Designing a minibinder against MJ0769

The target is the uncharacterized protein MJ0769 from Methanocaldococcus jannaschii.

Target sequence: MIEIKISKIPRWDEINKIVKLREKDLVLLKLPKSVYEHPKMAYKLEYLKKKGIFIEVENAKRGRKRKVDDETVKKIHELIIEGYSVREIGNILGIGKSTVWDYAKDCIKELKLERFKKLVWEYREYLINKGKYSPSLQVLFLELEATVDYDLEKAKKILEDIIKHVKEF

Starting binder sequence: SEEEEKYRKLFEGMSDREIMAAILNILKASGNPMAYEDAKELVRMIHAGASLDEIAKRLVQYL

Predicted structure:
């Protein structure tokens, strides 16, 4: 595993160098909380995460010891993103629903948000494959994706605009 | 800058979505590998009510 520490917001050429290192090995990027929370860093972090770069925020408090292993926690999160209920996940994984909730409760809003994003992405791919992904739709999807992380209700309204646009053409 | 003023004038009279379309096209043409992600930041600035001067300045920084 390649570990990289940064103390300042990296430029795009530095981001691209970090991403290239992922071709050689797993990459862990360590950064201070002040950089992690900076508005200009938010989109660079999203890019890094999409490229498979692991992010560690220095000075983050450690949680309590986990009741289940990390692989099971990943499965819980994946099943929430796929739309399964806490009860259904418990049945699938053979663990109690209260245990599922313990690992999901702090991130349930984020996981439901990731499910919405997944459905939007699938719809976009469907439109592309059908040859219906017009330049005007590209702008609407851009607007939706720009909005979804901080105004989900507005993002849903933009999705309604997309659906209306597709129905008219 | 001269380039900033060029874009500010370009955006005058455009709707927000026309500006978003122009921004996306400009960033794609610049060869920026993060054109889509940077366009999203500019869309957020438009939604926040940033002036055309502020939008043009940020756009030039992404080129």
């Amino acid at each position: 595993m390649i570990e990289i520490k940064i103390s300042k917001i990296p430029r795009w050429d530095e981001i691209n160098k970090i991403v290239k290192l992922r071709e050689k090995d797993l990459v862990l990027l360590k950064l201070p909380k002040s950089v992690y929370e900076h508005p200009k860093m938010a989109y660079k972090l999203e890019y890094l995460k999409k490229k498979g770069i692991f992010i560690e925020v220095e000075n983050a408090k450690r949680g309590r010891k986990r009741k289940v292993d990390d692989e099971t926690v990943k499965k819980i999160h994946e099943l929430i993103i796929e739309g399964y209920s806490v009860r259904e996940i418990g049945n699938i994984l053979g663990i109690g629903k209260s245990t599922v909730w313990d690992y999901a409760k702090d991130c349930i809003k984020e996981l439901k948000l990731e499910r919405f994003k997944k459905l939007v992405w699938e719809y976009r791919e469907y439109l592309i494959n059908k040859g219906k992904y017009s330049p005007s739709l590209q702008v609407l999807f851009l607007e939706l994706e720009a909005t979804v992380d901080y105004d989900l209700e507005k993002a849903k309204k933009i999705l309604e605009d997309i659906i209306k646009h597709v129905k008219e053409f | 800058s001269e380039e900033e003023e060029k874009y500010r004038k370009l955006f005058e009279g455009m709707s927000d979505r026309e500006i978003m379309a122009a921004i996306l096209n400009i960033l794609k043409a610049s060869g920026n590998p993060m054109a889509y992600e940077d366009a999203k930041e500019l869309v957020r600035m438009i939604h926040a009510g940033a002036s055309l001067d502020e939008i043009a300045k940020r756009l030039v920084q992404y080129l």

All structures and binding outcomes here are computed predictions, untested by experiment.

Round 1 changes the binder's Met20 to Ile, Lys28 to Ser and Arg58 to Tyr. Carrying these mutations, the binder is expected to attach less firmly. Ile20 rests on target Val139 instead of Glu143, and the short Ser28 loses lysine's hydrogen bond to target Gln138. Position 58 has no stable contact in either form, so the other two are likelier causes. The starting design remains the parent sequence, on which the next round builds.

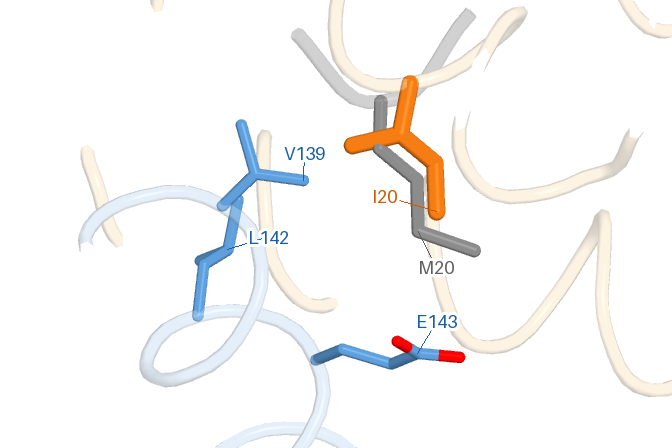
Binder Met20 to Ile near target Val139 and Glu143, with the old side chain gray, the new one orange and target residues blue. These views use one predicted model apiece and draw its polar contacts as dashes; the text counts only contacts that most of the models share.

Round 2 changes Glu41 to Asn and His47 to Asn. The predicted effect on binding is favorable. Asn47 gives up histidine's contacts with target Glu143 and Lys154 and hydrogen bonds to target Thr147, while position 41 loses only a glancing contact with target Tyr43. The binder shifts, and its Lys40 gains a salt bridge to target Glu145. Neither mutation can be credited alone, and both enter the parent sequence.

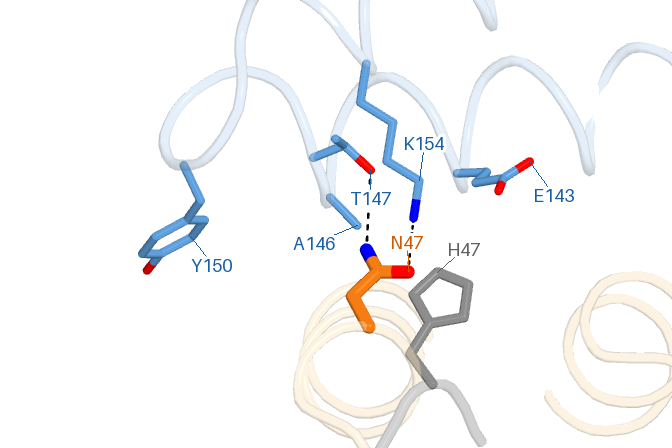
Binder His47 to Asn, with target Glu143, Thr147 and Lys154.

Round 3 changes Lys28 to Arg and Tyr36 to Phe. With these, the modelled binder appears to bind about as tightly, and the parent sequence stays. Arg28 preserves the hydrogen bond to target Gln138. Phe36 still lies against target Leu142 and Glu145 but lacks the hydroxyl that bonds to Glu145, which suggests that the ring matters more than that bond.

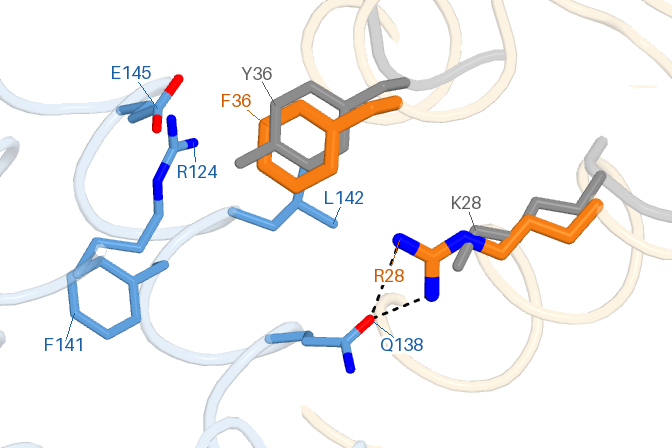
Binder Tyr36 to Phe and Lys28 to Arg, with target Gln138, Leu142 and Glu145.

Round 4 changes Ala21 to Leu, Met34 to Ile and Arg44 to Leu. Set against the parent sequence, this variant is far inferior in predicted binding and is dropped. Leu21 adds contact with target Pro135, Leu44 adds target Ala42, Glu46 and Tyr150, and Ile34 has no steady partner. However, the binder moves and its Lys40 loses the salt bridge to target Glu145. The added nonpolar contacts may come at the cost of a better placement.

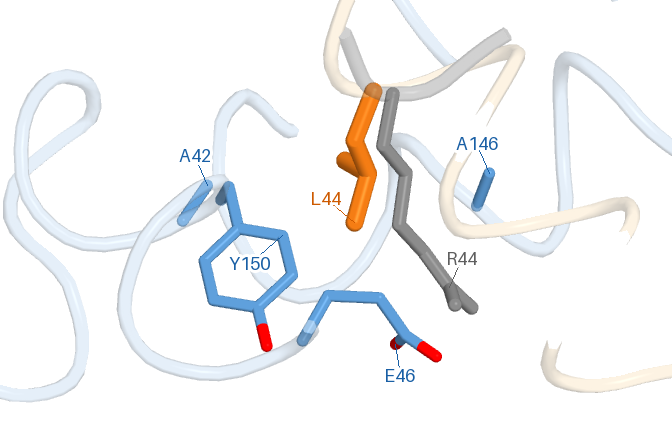
Binder Arg44 to Leu near target Glu46, Ala146 and Tyr150, with the old binder laid onto the new pose.

Round 5 changes Met34 to Leu and Lys40 to Tyr. The model says the pair greatly weakens the interface, so neither is kept. No reliable bound arrangement emerges, leaving only the old contacts to reason from. Met34 has no steady partner, whereas Lys40 lies along target Leu142 and Ala146 and pairs with Glu145. Replacing that flexible, positive side chain with a bulky neutral ring is the likelier problem.

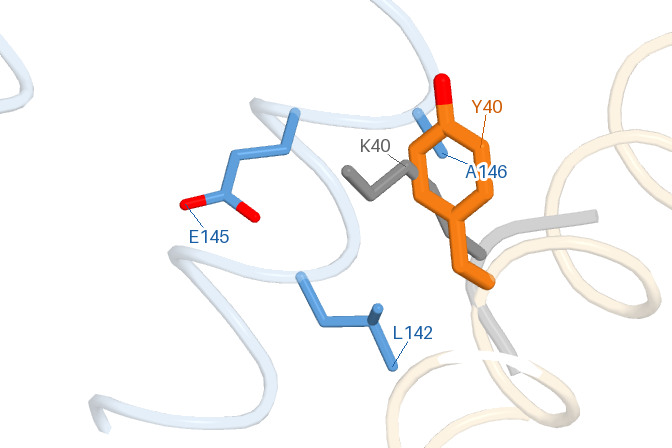
Binder Lys40 to Tyr, with target Leu142, Glu145 and Ala146.

Round 6 changes Tyr36 to Val, Asp38 to Gln and Asn41 to Glu. Carrying these, the binder is predicted to hold far less firmly. The small Val36 only grazes target Leu142 and loses Glu145 altogether. Gln38 and Glu41 reach target Tyr43, but the shifted binder loses its hydrogen bonds to target Gln138 and Thr147. The new contacts seem a poor exchange, and the parent sequence stands.

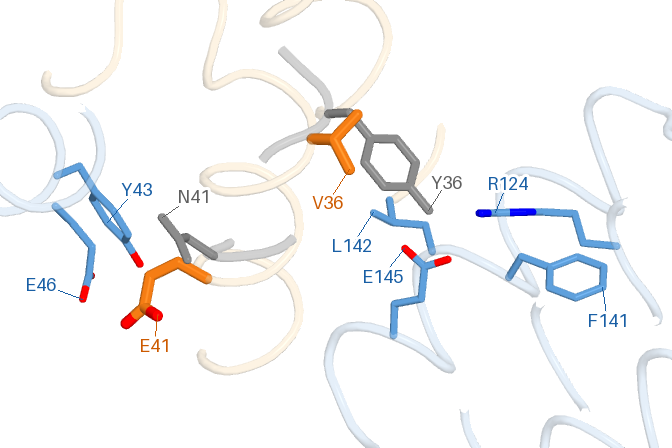
Binder Tyr36 to Val and Asn41 to Glu, with target Tyr43, Leu142 and Glu145.

Round 7 changes Met20 to Tyr and Val43 to Met. The computed effect on binding is strongly detrimental, and both are discarded. The larger side chains keep their old partners, and Met43 adds target Glu143. Yet the binder shifts, parting its Tyr36 from target Glu145 and its Ala39 from target Leu142. There may be little room for extra bulk at the center of the interface.

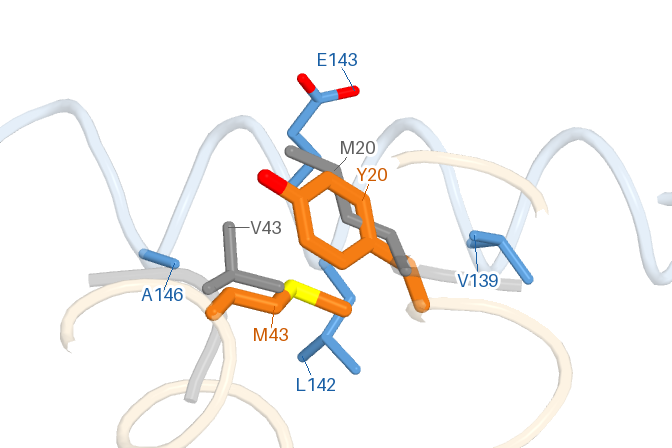
Binder Val43 to Met and Met20 to Tyr, with target Leu142, Glu143 and Ala146.

Round 8 changes Tyr36 to Phe and Lys40 to Val. With this pair, the modelled binder appears to bind less tightly, so the parent sequence is retained. Phe36 gains contact with target Arg124 and Phe141, but neither new side chain can form a polar bond to target Glu145. Binder Arg17 also loses its salt bridge to target Asp161. Since Phe36 is tolerated in round 3, suspicion falls on losing the charge at position 40.

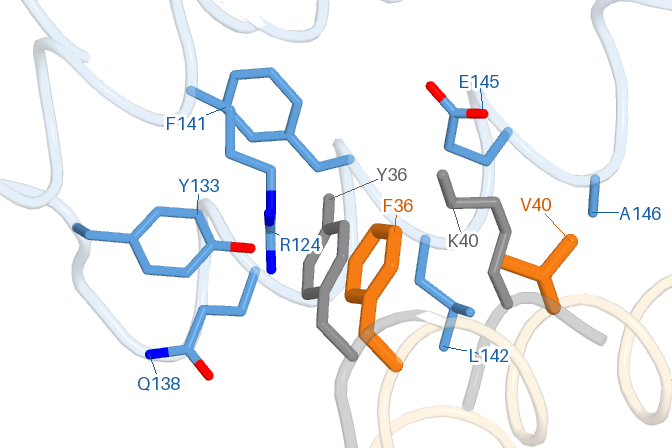
Binder Tyr36 to Phe and Lys40 to Val, with target Arg124, Phe141, Leu142 and Glu145.

Round 9 changes Glu37 to Lys, Asp38 to Met and Arg44 to Lys. Compared with the parent sequence, the variant has inferior predicted binding and is set aside. Positions 37 and 38 make no lasting contact before or after, and Lys44 keeps target Ala146 while adding target Met1. Binder Tyr36 and Ala39 lose some packing, but the mutated residues' own contacts do not explain the result.

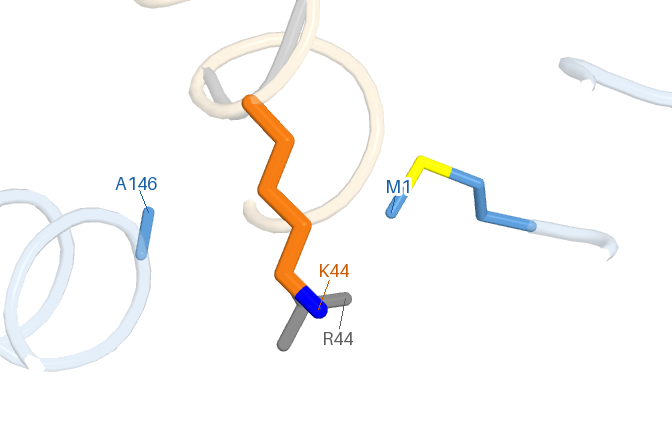
Binder Arg44 to Lys near target Met1 and Ala146, with the old binder laid onto the new pose.

Round 10 changes Leu24 to Tyr and Tyr62 to Leu. The model says these weaken the interface, and neither is carried forward. Tyr24 meets target Leu142 and hydrogen bonds to target Gln138, but the binder shifts and its Lys28 loses its own bond to that glutamine. With position 62 making no steady contact, the larger ring at 24 may be displacing useful interactions.

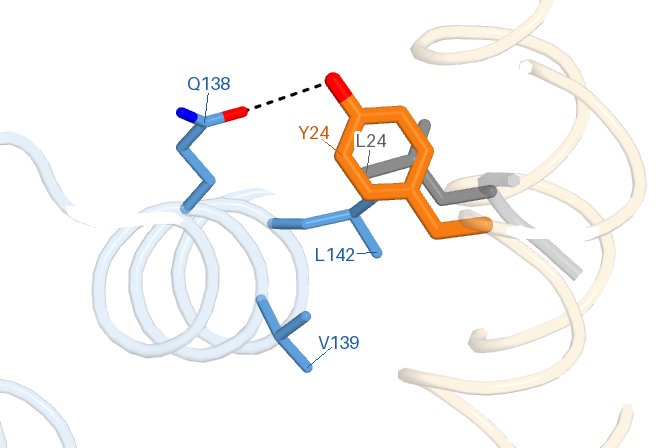
Binder Leu24 to Tyr, with target Gln138, Val139 and Leu142.

Round 11 changes Tyr36 to Trp, Asn41 to Ile and Arg44 to Ser. Carrying these, the binder is expected to attach more firmly. Trp36 keeps tyrosine's contacts with target Leu142 and Glu145 and extends to Gln138 and Phe141. Its indole offers a broader surface while still donating a hydrogen bond to Glu145. Ile41 has no stable partner and Ser44 only brushes target Ala146, so tryptophan is the probable contributor, though it is not tested alone. All three join the parent sequence.

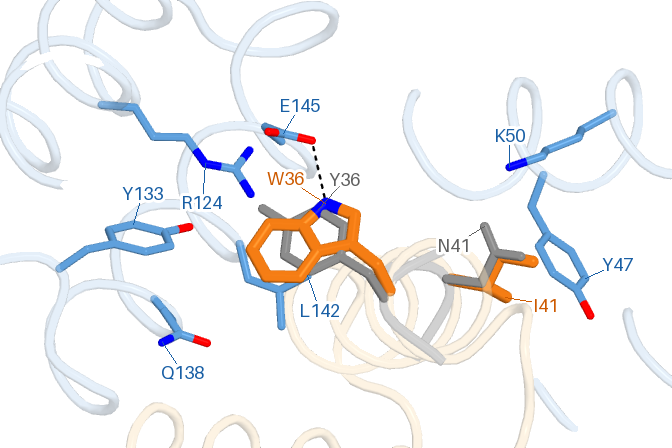
Binder Tyr36 to Trp and Asn41 to Ile near target Gln138, Leu142 and Glu145, with the old binder laid onto the new pose.

Round 12 changes Lys40 to Arg, Met45 to Leu and Asn47 to Val. The predicted effect on binding is severely detrimental, and the parent sequence stays. Arg40 forms its salt bridge with target Glu46 instead of Glu145, so keeping a charge does not guarantee keeping its partner. Val47 cannot make asparagine's hydrogen bonds to target Thr147 and Lys154. Although Leu45 reaches target Trp12, binder Trp36 loses target Phe141 and Glu145.

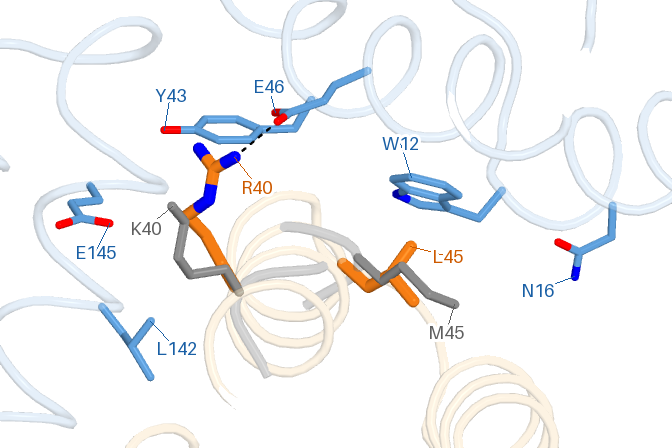
Binder Lys40 to Arg and Met45 to Leu, with target Trp12, Glu46 and Glu145.

Round 13 changes Arg17 to Gln, Ala21 to Leu and Leu24 to Asn. With these, the binder is predicted to bind far less tightly, and none is kept. It cannot be placed on the target with confidence. In the parent sequence, Arg17 lies against target Leu140 and forms salt bridges with Glu143 and Asp161, which neutral glutamine cannot replace. That loss is a plausible cause, although Leu21 also features in the large decline of round 4.

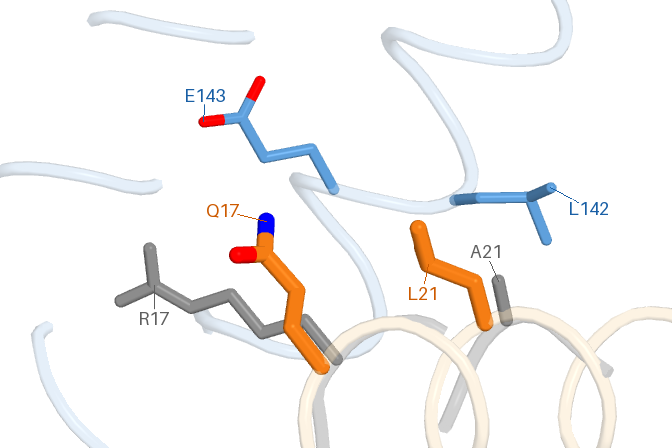
Binder Arg17 to Gln and Ala21 to Leu near target Leu142 and Glu143, with the old binder laid onto the new pose.

Round 14 changes Ile26 to Ser, Ser44 to Arg and Asn47 to His. Set against the parent sequence, this variant proves superior in computed binding, and all three are kept. Arg44 hydrogen bonds to the backbone of target Ala146 and leans on Tyr150. His47 bonds to target Glu143 and Thr147 and rests against Lys154, while Ser26 has no steady contact. Arg44 and His47 are both starting residues, a reminder that an earlier winning combination need not be best in every part.

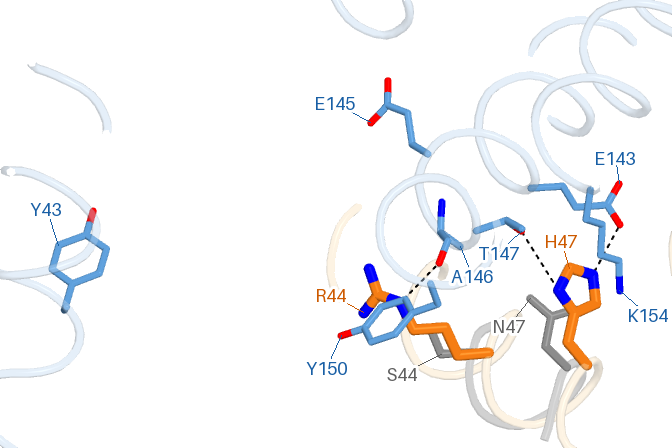
Binder Asn47 to His and Ser44 to Arg, with target Glu143, Ala146, Thr147 and Tyr150.

Round 15 changes Lys28 to Arg and Trp36 to Val. The model says the pair sharply weakens the interface, so the parent sequence holds. No dependable complex is found. Because Arg28 is tolerated in round 3 and Val36 also accompanies a large decline in round 6, the likely cause is removing the ring that covers target Phe141, Leu142 and Glu145.

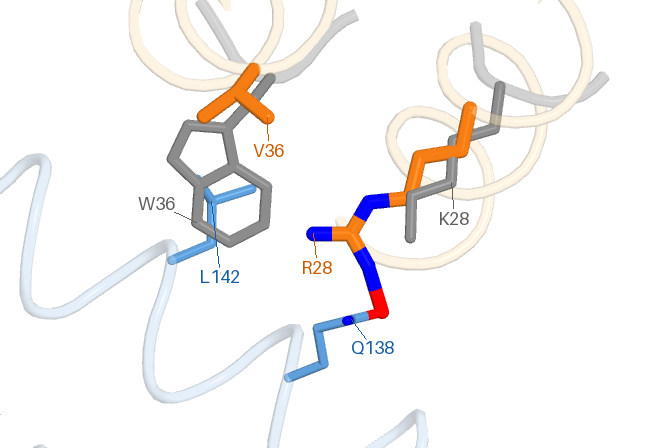
Binder Trp36 to Val and Lys28 to Arg near target Gln138 and Leu142, with the old binder laid onto the new pose.

Round 16 changes Ser1 to Asn, Met20 to Ile and Trp36 to Glu. Carrying these, the binder is expected to attach much less firmly, and they are dropped. Glu36 gains a salt bridge to target Arg124, but gives up the aromatic packing and brings a negative charge close to target Glu145, which probably repels it. Asn1 has no steady partner. Ile20 adds target Val139 and, as in round 1, may share the blame.

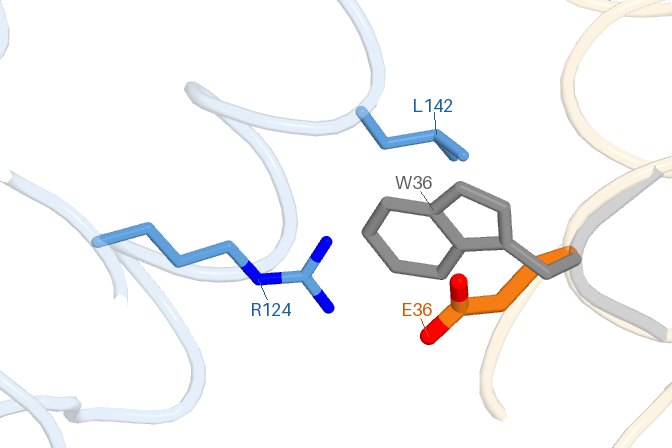
Binder Trp36 to Glu near target Arg124 and Leu142, with the old binder laid onto the new pose.

The best design comes from round 14 and is predicted to bind far better than the start. Its net mutations are Ile26 to Ser, Tyr36 to Trp and Glu41 to Ile.

Final binder sequence: SEEEEKYRKLFEGMSDREIMAAILNSLKASGNPMAWEDAKILVRMIHAGASLDEIAKRLVQYL

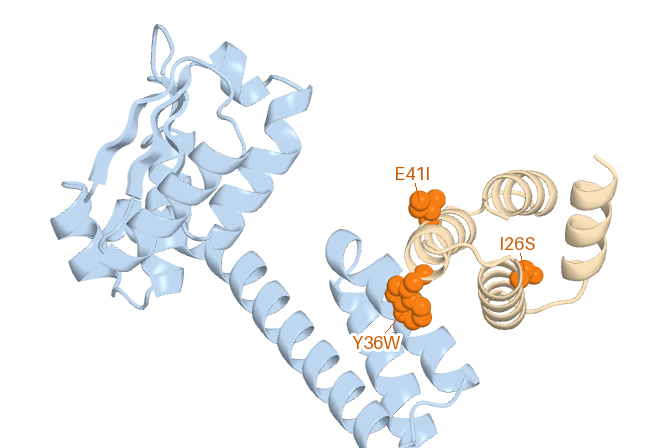
The whole final complex, with the target pale blue, the binder pale orange and side chains that differ from the start as orange spheres.

The predictions favor a binder whose second and third helices cover the target helix running through Gln138 to Thr147. Binder position 36 suits an aromatic ring, with tryptophan in the best designs, spread over target Phe141 and Leu142 and bonded to Glu145. The target's acidic residues favor positive partners: binder Lys40 for Glu145, and binder Arg17 for Glu143 and Asp161. Binder Met20, Leu24, Ala39 and Val43 supply close nonpolar packing around target Leu142, Glu143 and Ala146. Around these, hydrogen bond donors are favored: lysine or arginine at 28 for target Gln138, Arg44 for the backbone of target Ala146, and His47 for target Glu143 and Thr147, though Ser44 and Asn47 also appear in improved designs.

The predictions disfavor a small or acidic residue at binder position 36, replacing Arg17 or Lys40, extra bulk at 20, 21, 24 or 43, and a nonpolar residue at 47. New contacts with outlying target residues such as Trp12, Tyr43 and Glu46 do not appear to repay losses on the main helix. Since every round combines mutations, each of these preferences remains an inference.